Our target was an FHA domain-containing protein from Photobacterium, or possibly one domain of it. The site spanned several strands and their neighboring loops, with hydrophobic and aromatic side chains lying among acidic ones.

Target sequence: MKVELMIVNDQYFELSYPLKNEFSIEGGTIGSNVHCDWCLNDNRWKLKDIHCYISFENDMFYITDFSDQIYINESLVAIGFDITVRLNKNDILYIGPYVIKVSFLNS

The starting design, a helical minibinder of 80 residues: SELQQAKEQFERALRALVSFLIRGAGGNAALIDQAFDQFKAAKEVRRQVRSLGGDPVAQIKVLKEQQRVFREQLREAERQ

Co-folded model of the target and the binder:
């Protein structure tokens, strides 16, 4: 069981890192620090060292916002620092300048 | 349960790392690396306990002590 996060607005960037990342039930970090599981480091659009975390609990995937700058779907309010929300199929995340689509993978 | 204890230690390690990075961004690079190492160790113990591998009781005990020592190191760094 895995979740895929995929940058869908890559035409605006020259990325030196993968456009997508898969997270297992072990989860993972997203941020600008090289130690993150998905390192999104861009000199123009600096994310927090650990910008957010992807987690798995009770057969569902979640995102925890550690930036107070992540928006989901049509919300005009950020998820919020240390606030966790569930990820659903086809959710759209706004993380820094990136527009990211959520998909679930059978594994 | 061992899994619940491993999850709790993981959550503590994650929050400690996030807090350290926010406050100590201009701090000691070795402490930053150590903070990530402690977090990765907690994640690995949780993975092992979830998979029922190894000796989870001993691993959780070692992890708790490592986290205690690291928290003391963070408090000392914050006083500087």
């Amino acid at each position: 069981m895995k979740v895929e996060l995929m940058i869908v607005n890559d035409q605006y960037f020259e990325l030196s890192y993968p456009l997508k990342n898969e997270f297992s039930i072990e989860g993972g970090t997203i941020g600008s620090n090289v130690h993150c599981d998905w390192c999104l480091n861009d000199n123009r659009w600096k994310l927090k060292d650990i910008h957010c975390y992807i987690s798995f609990e009770n057969d569902m995937f979640y995102i925890t916002d550690f930036s107070d700058q992540i928006y989901i779907n049509e919300s005009l309010v950020a998820i919020g620092f240390d606030i966790t929300v569930r990820l659903n199929k086809n959710d759209i995340l706004y993380i820094g300048p990136y527009v990211i689509k959520v998909s679930f993978l059978n594994s | 349960s061992e899994l619940q204890q491993a999850k709790e230690q993981f959550e503590r390690a994650l929050r400690a790392l996030v807090s350290f990075l926010i406050r100590g961004a201009g701090g000691n690079a070795a402490l930053i690396d150590q903070a990530f190492d402690q977090f990765k160790a907690a994640k690995e113990v949780r993975r092992q306990v979830r998979s029922l591998g190894g000796d989870p009781v001993a691993q959780i005990k070692v992890l708790k002590e490592q986290q205690r020592v690291f928290r003391e190191q963070l408090r000392e760094a914050e006083r500087q």

All the structures and outcomes you will meet here were predicted by computation, and none was measured in an experiment.

At the outset, the binder's first helix lay against the target's I50, Y53, F66 and F81, and made salt bridges to E57 and D82. The second helix covered the target's T29, N33, H35 and I50, and offered positive charges to its E26 and D37. Each step tried one substitution on the best design so far, which we'll call the working design.

## Step 1: F36S

Relative to the starting design, F36S greatly weakened the predicted association with the target. On the binder's second helix, F36 had rested against the target's N33, H35 and I50. With serine there, the binder could no longer be placed reliably. A small hydroxyl group probably could not replace the broad surface that the ring had laid over those loops, so F36 stayed.

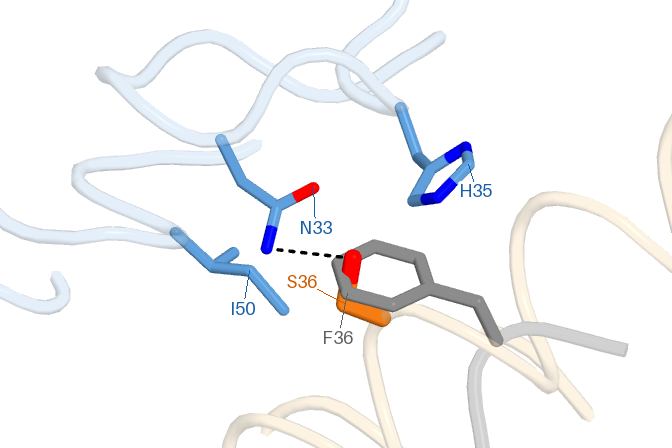
F36S beside the target's N33, H35 and I50, with the old side chain in gray, the new one in orange and target residues in blue. Dashes in these pictures mark polar contacts in a single prediction; some don't hold up in repeat predictions, and the text doesn't count them.

## Step 2: K43N

Once K43N was in the sequence, predicted affinity was much lower. From the second helix, K43 had leaned on the target's E26, hydrogen-bonded to the backbone of G27 and formed a salt bridge with the target's D37. The variant had no dependable binding arrangement. Asparagine is shorter and neutral, so it likely lacked both the reach and the charge for this acidic patch. The lysine was kept.

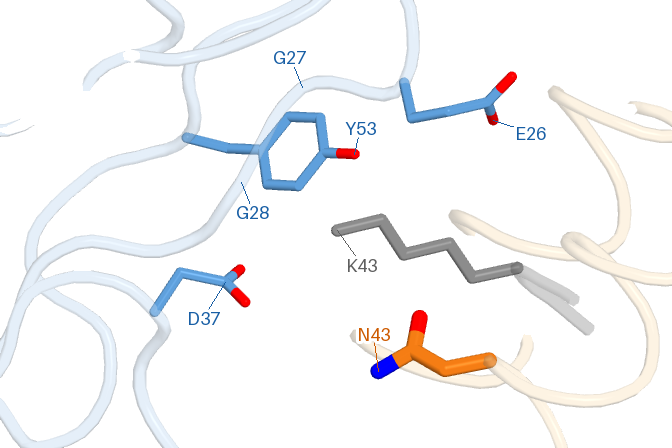
K43N, with the variant superimposed on the earlier pose, near the target's E26, G27, G28, D37 and Y53.

## Step 3: L21P

Following L21P, modelled binding was sharply reduced. L21, in the first helix, had lain against the target's D49 and I50, and no convincing complex emerged with proline. Proline lacks the backbone hydrogen that a helix uses to bond to itself, so it may have distorted the helix as well as removing a hydrophobic contact. This step could not separate the two effects, and the substitution was dropped.

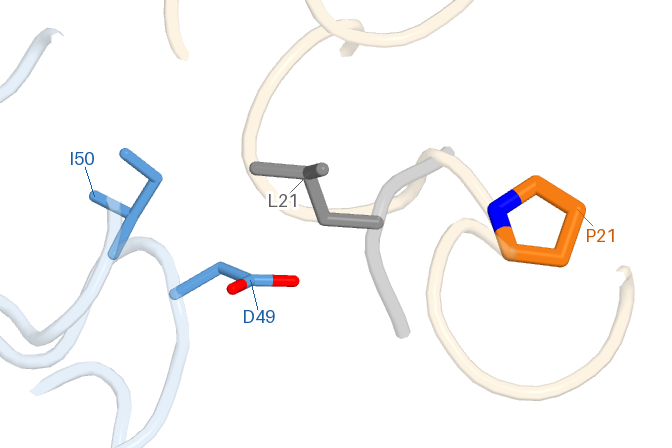
L21P next to the target's D49 and I50.

## Step 4: E8R

Let's talk about E8R. It helped predicted binding. E8, in the first helix, had made no lasting contact, and the arginine only grazed the target's E57. Trading a negative charge for a positive one plausibly suited this acidic neighborhood.

But notice that the binder also shifted. Its S19 now touched and hydrogen-bonded to the target's D82, and its I22 met the target's I50. In exchange, K7 lost its salt bridge to the target's E57, while F10 and L14 eased away from the target's Y53. The gain may therefore have owed as much to the new seating as to the arginine's own contact. E8R joined the working design.

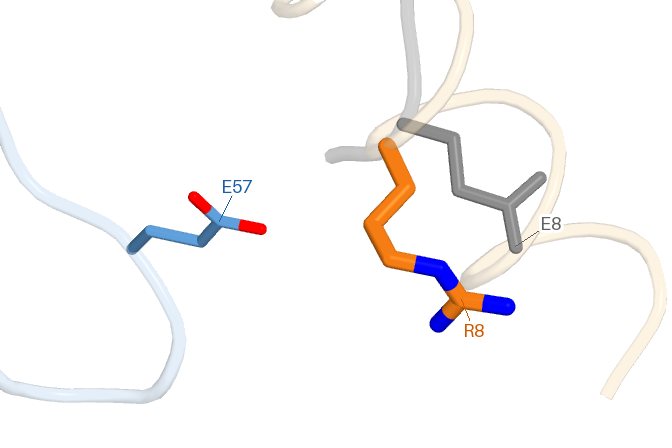
E8R near the target's E57, with the old binder superimposed on the new pose.

## Step 5: F39I

Basically, F39I pushed predicted binding downward. The ring of F39, on the second helix, had spanned the target's T29, I50 and Y53, whereas isoleucine merely brushed T29. The binder moved, gaining contacts that included a salt bridge from R15 to the target's E57. Among the losses were I22 against the target's F81 and a hydrogen bond from R46 to the target's Y53. Hydrophobicity alone was apparently not enough without the ring's reach and flat face. F39 remained.

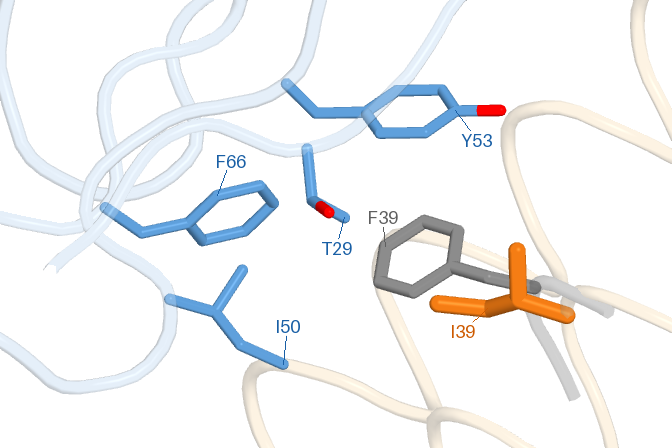
F39I among the target's T29, I50, Y53 and F66.

## Step 6: V45T

Relative to the working design, V45T did not appreciably alter the computed association. Neither residue at this second-helix position engaged the target consistently. Threonine has nearly the shape of valine, and its hydroxyl presumably had little to offer away from the interface. It was not adopted.

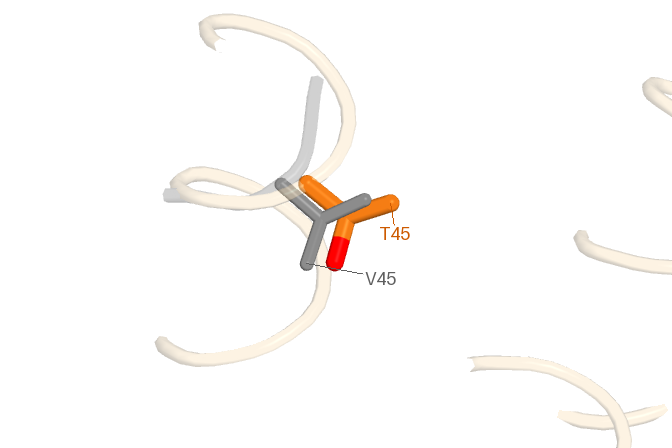
V45T, with no target residue near enough to show.

## Step 7: A29P

With A29P in the sequence, expected affinity was far lower. A29, in the second helix, had no regular partner on the target, yet the variant could not be positioned with confidence. The alanine's contacts don't explain that. More likely, proline's rigid backbone disturbed a helix that carried much of the binding surface. The alanine stayed.

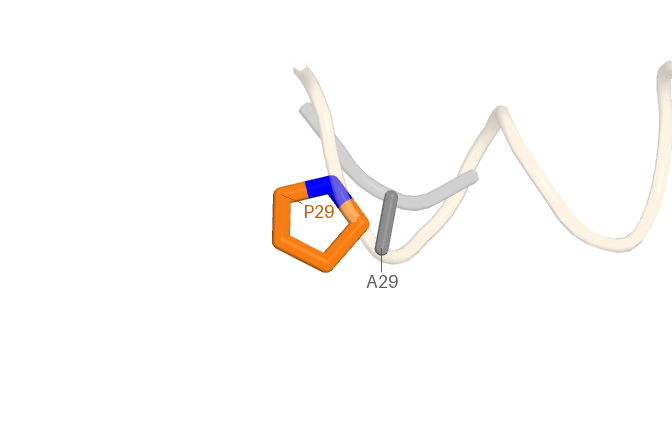
A29P, with no target residue within drawing distance.

## Step 8: E78R

Following E78R, predicted binding was essentially unaltered. This was the same charge reversal as E8R, but on the third helix, where neither side chain held a contact with the target. That suggested that the value of a positive charge depended on where it sat. The working design kept E78.

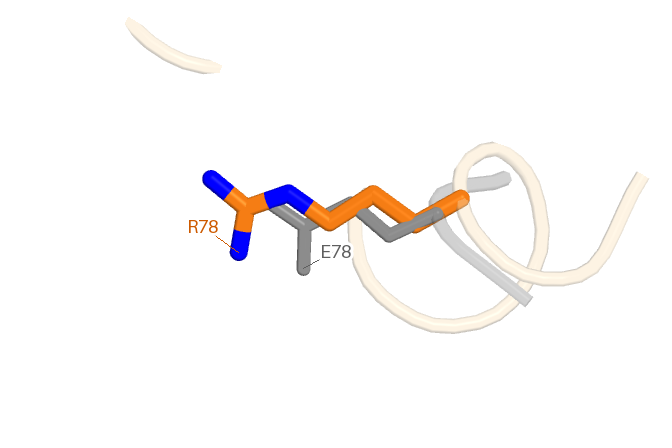
E78R, too far from the target for any of its residues to appear.

## Step 9: S19M

Let's turn to S19M. It badly hurt modelled binding. S19, on the first helix, had nestled against the target's D82 and hydrogen-bonded to it. Methionine still touched D82 and reached F66 too, but the hydrogen bond was gone. Nearby, the binder's V18 gained contact with the target's F66, while I22 lost the target's F81. The added hydrophobic packing seemed a poor trade for a small polar partner to D82, and S19 was retained.

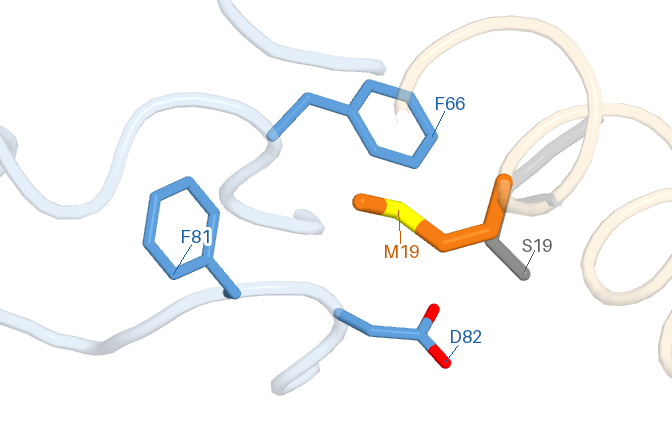
S19M beside the target's F66, F81 and D82.

## Step 10: S19Q

Basically, S19Q drove predicted binding steeply downward. Glutamine lay against the target's D82 but did not reproduce serine's hydrogen bond, even though its amide can donate one. So polarity alone did not suffice, perhaps because the longer chain carried the donor past the useful spot. Again the serine stayed.

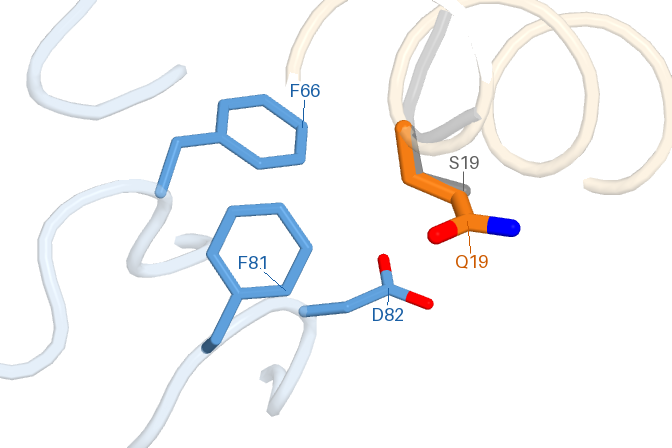
S19Q with the target's F66, F81 and D82.

## Step 11: L14Y

Compared with the working design, L14Y severely weakened the modelled association. L14, on the first helix, had only skimmed the target's Y53, and with tyrosine no trustworthy pose was found. A light contact need not mean spare room: the larger, stiffer side chain may have crowded the interface or the binder's own helices, though the contacts left the cause open. L14 was kept.

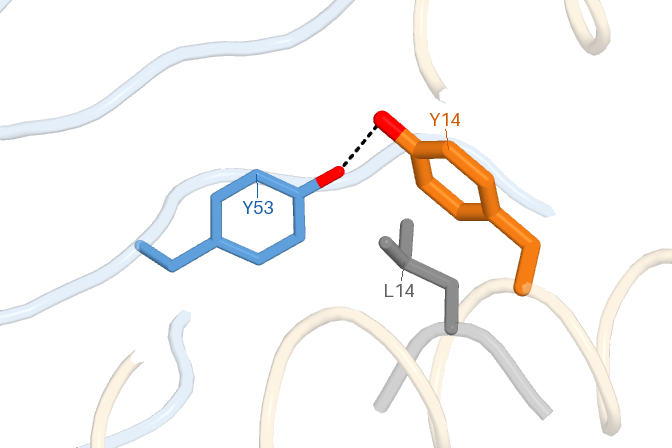
L14Y near the target's Y53.

## Step 12: F39P

Once F39P was in place, computed affinity was much lower. The ring that had covered the target's T29, I50 and Y53 was gone, and the binder's placement became uncertain. Isoleucine had already hinted at the cost of losing that ring. Proline probably added a kink in the second helix, which would account for the heavier loss. It was discarded.

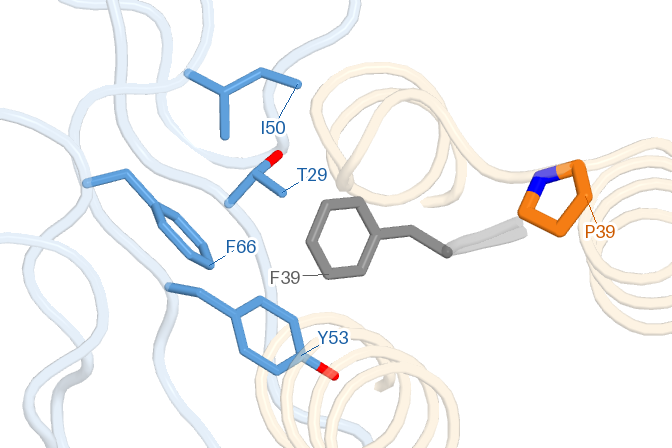
F39P, with the variant overlaid on the earlier pose, among the target's T29, I50, Y53 and F66.

## Step 13: R46K

Following R46K, predicted binding was enhanced. In the working design, R46 on the second helix had hydrogen-bonded to the target's Y53. Lysine preserved that bond, and it also settled against the target's E26 and hydrogen-bonded to its backbone. Over on the first helix, E11 gained a hydrogen bond to the target's Y53, while R15 and V18 came to rest on the target's T64 and F66, respectively.

Since both residues are positive, the difference probably lay in shape. Lysine's compact amino group may have fitted between E26 and Y53 better than arginine's wide, flat tip. R46K was carried forward alongside E8R.

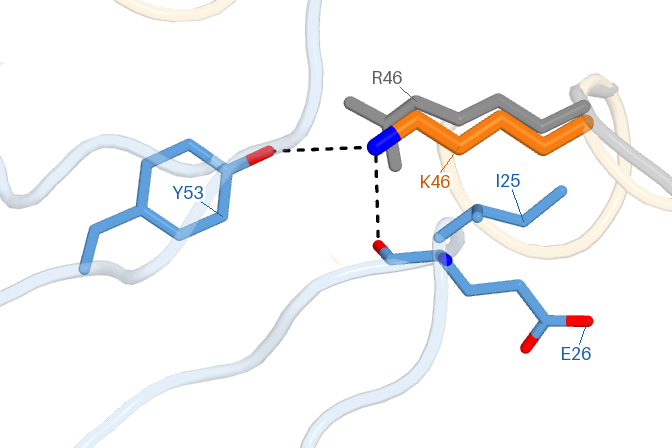
R46K beside the target's I25, E26 and Y53.

## Step 14: G24Q

Let's talk about G24Q. It made no real difference to predicted binding. Neither glycine nor glutamine at this first-helix position kept in touch with the target. Elsewhere, the binder's R15 picked up packing and a salt bridge with the target's D82, a reminder that extra contacts do not always improve a design. G24 remained.

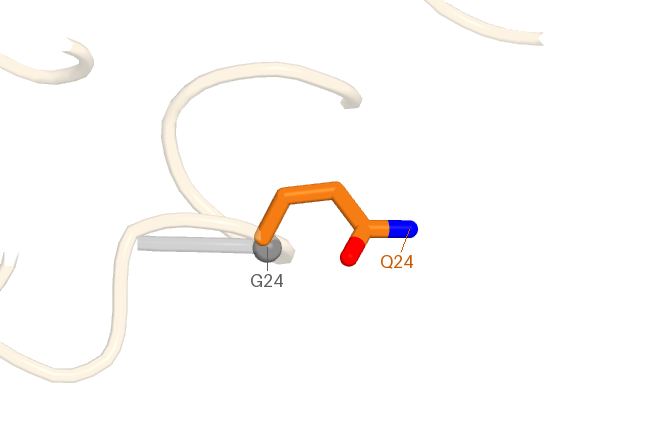
G24Q, with no target residue close enough to include.

## Step 15: A29S

Basically, A29S left modelled binding about where it was. Serine, like alanine, made no persistent contact from this part of the second helix. Its tolerance supported the idea that the trouble with proline had come from the backbone, and that alanine itself was not essential. The working design did not change.

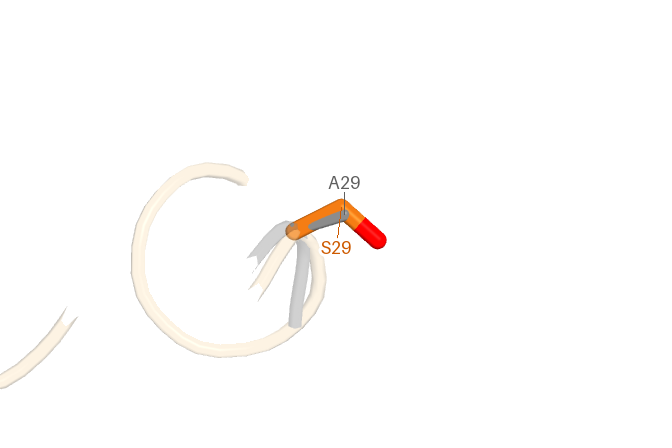
A29S, with no target residue in range.

## Step 16: D37S

Relative to the working design, D37S left the predicted association much the same. This was the binder's D37, on the second helix, not the target aspartate with the same number. Although it sat next to F36, neither it nor serine engaged the target steadily. Neighbors in a helix point in different directions, which may be why removing this charge did so little. It was not taken forward.

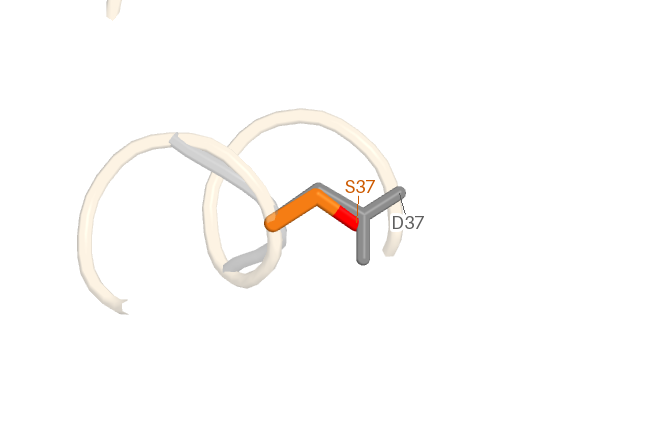
The binder's D37S, with no target residue near enough to draw.

## Step 17: V69E

With V69E in the sequence, expected affinity was about unchanged. Both valine and glutamate at this third-helix position lacked a stable contact with the target. The new negative charge was presumably too far from the acidic site to be repelled much. V69 stayed.

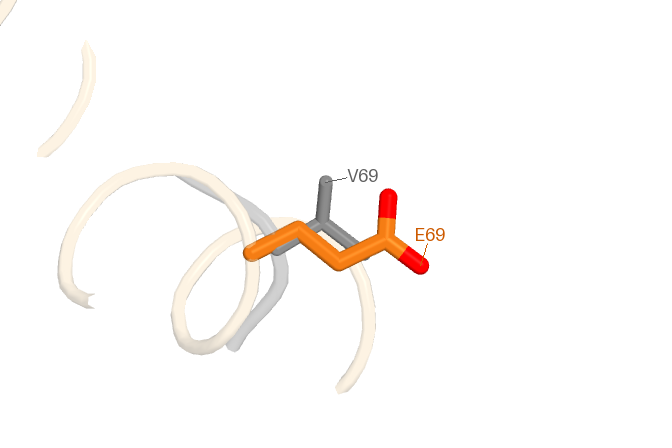
V69E, with no target residue close by to display.

## Step 18: S19F

Following S19F, computed binding was greatly reduced. By now the binder's S19 was tucked against the target's F66, F81 and D82, still hydrogen-bonded to D82. Phenylalanine kept only F81, and the binder shifted.

Some starting contacts returned: K7 with the target's E57, F10 with its Y53 and L14 with its F66. But E11 lost its hydrogen bond to the target's Y53, and R15 and I22 parted from the target's T64 and I50. Despite the aromatic neighbors, the ring seemed too bulky for this spot, and it was rejected.

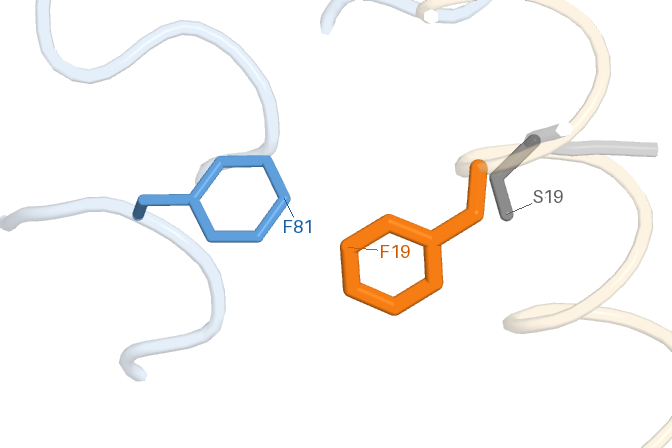
S19F near the target's F81, with the old binder overlaid on the new pose.

## The design that emerged

The best design overall carried E8R and R46K, and it was predicted to bind far better than the start.

Final sequence: SELQQAKRQFERALRALVSFLIRGAGGNAALIDQAFDQFKAAKEVKRQVRSLGGDPVAQIKVLKEQQRVFREQLREAERQ

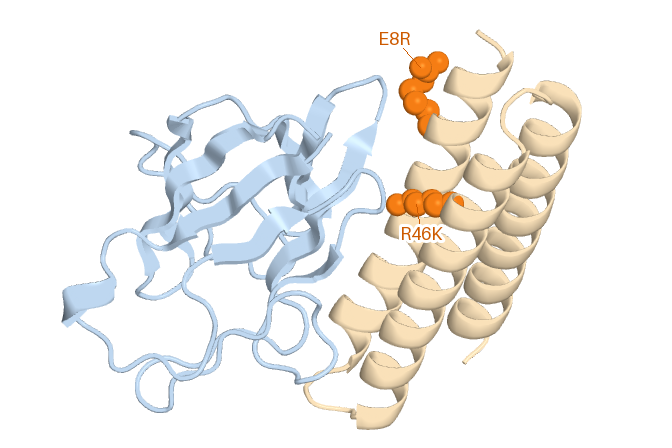
The whole final complex, with the target in pale blue, the binder in pale orange and the side chains changed by E8R and R46K as orange spheres.

So what did this target want from a binder? On the second helix, the predictions favored aromatic rings: F36 against the target's N33, H35, C36 and I50, and F39 across its T29, I50 and Y53. Beyond them, they favored long, positive side chains. K43 paired with the target's D37, and lysine did better than arginine at position 46, linking the target's E26 and Y53. The binder's R47 and R50 also formed salt bridges with E26, though neither was varied.

On the first helix, the predictions favored arginine over glutamate at position 8, leucine over tyrosine at 14, and a small hydrogen-bonding serine at 19, facing the target's D82. The binder's V18 and I22, also untested, supplied hydrophobic packing, both on the target's F66 and I22 on its I50 and F81 as well.

Substitutions away from the interface brought no predicted gain. What the predictions told us to avoid was proline in either binding helix, the loss of a ring at 36 or 39, a short neutral residue at 43, and added bulk at 14 or 19.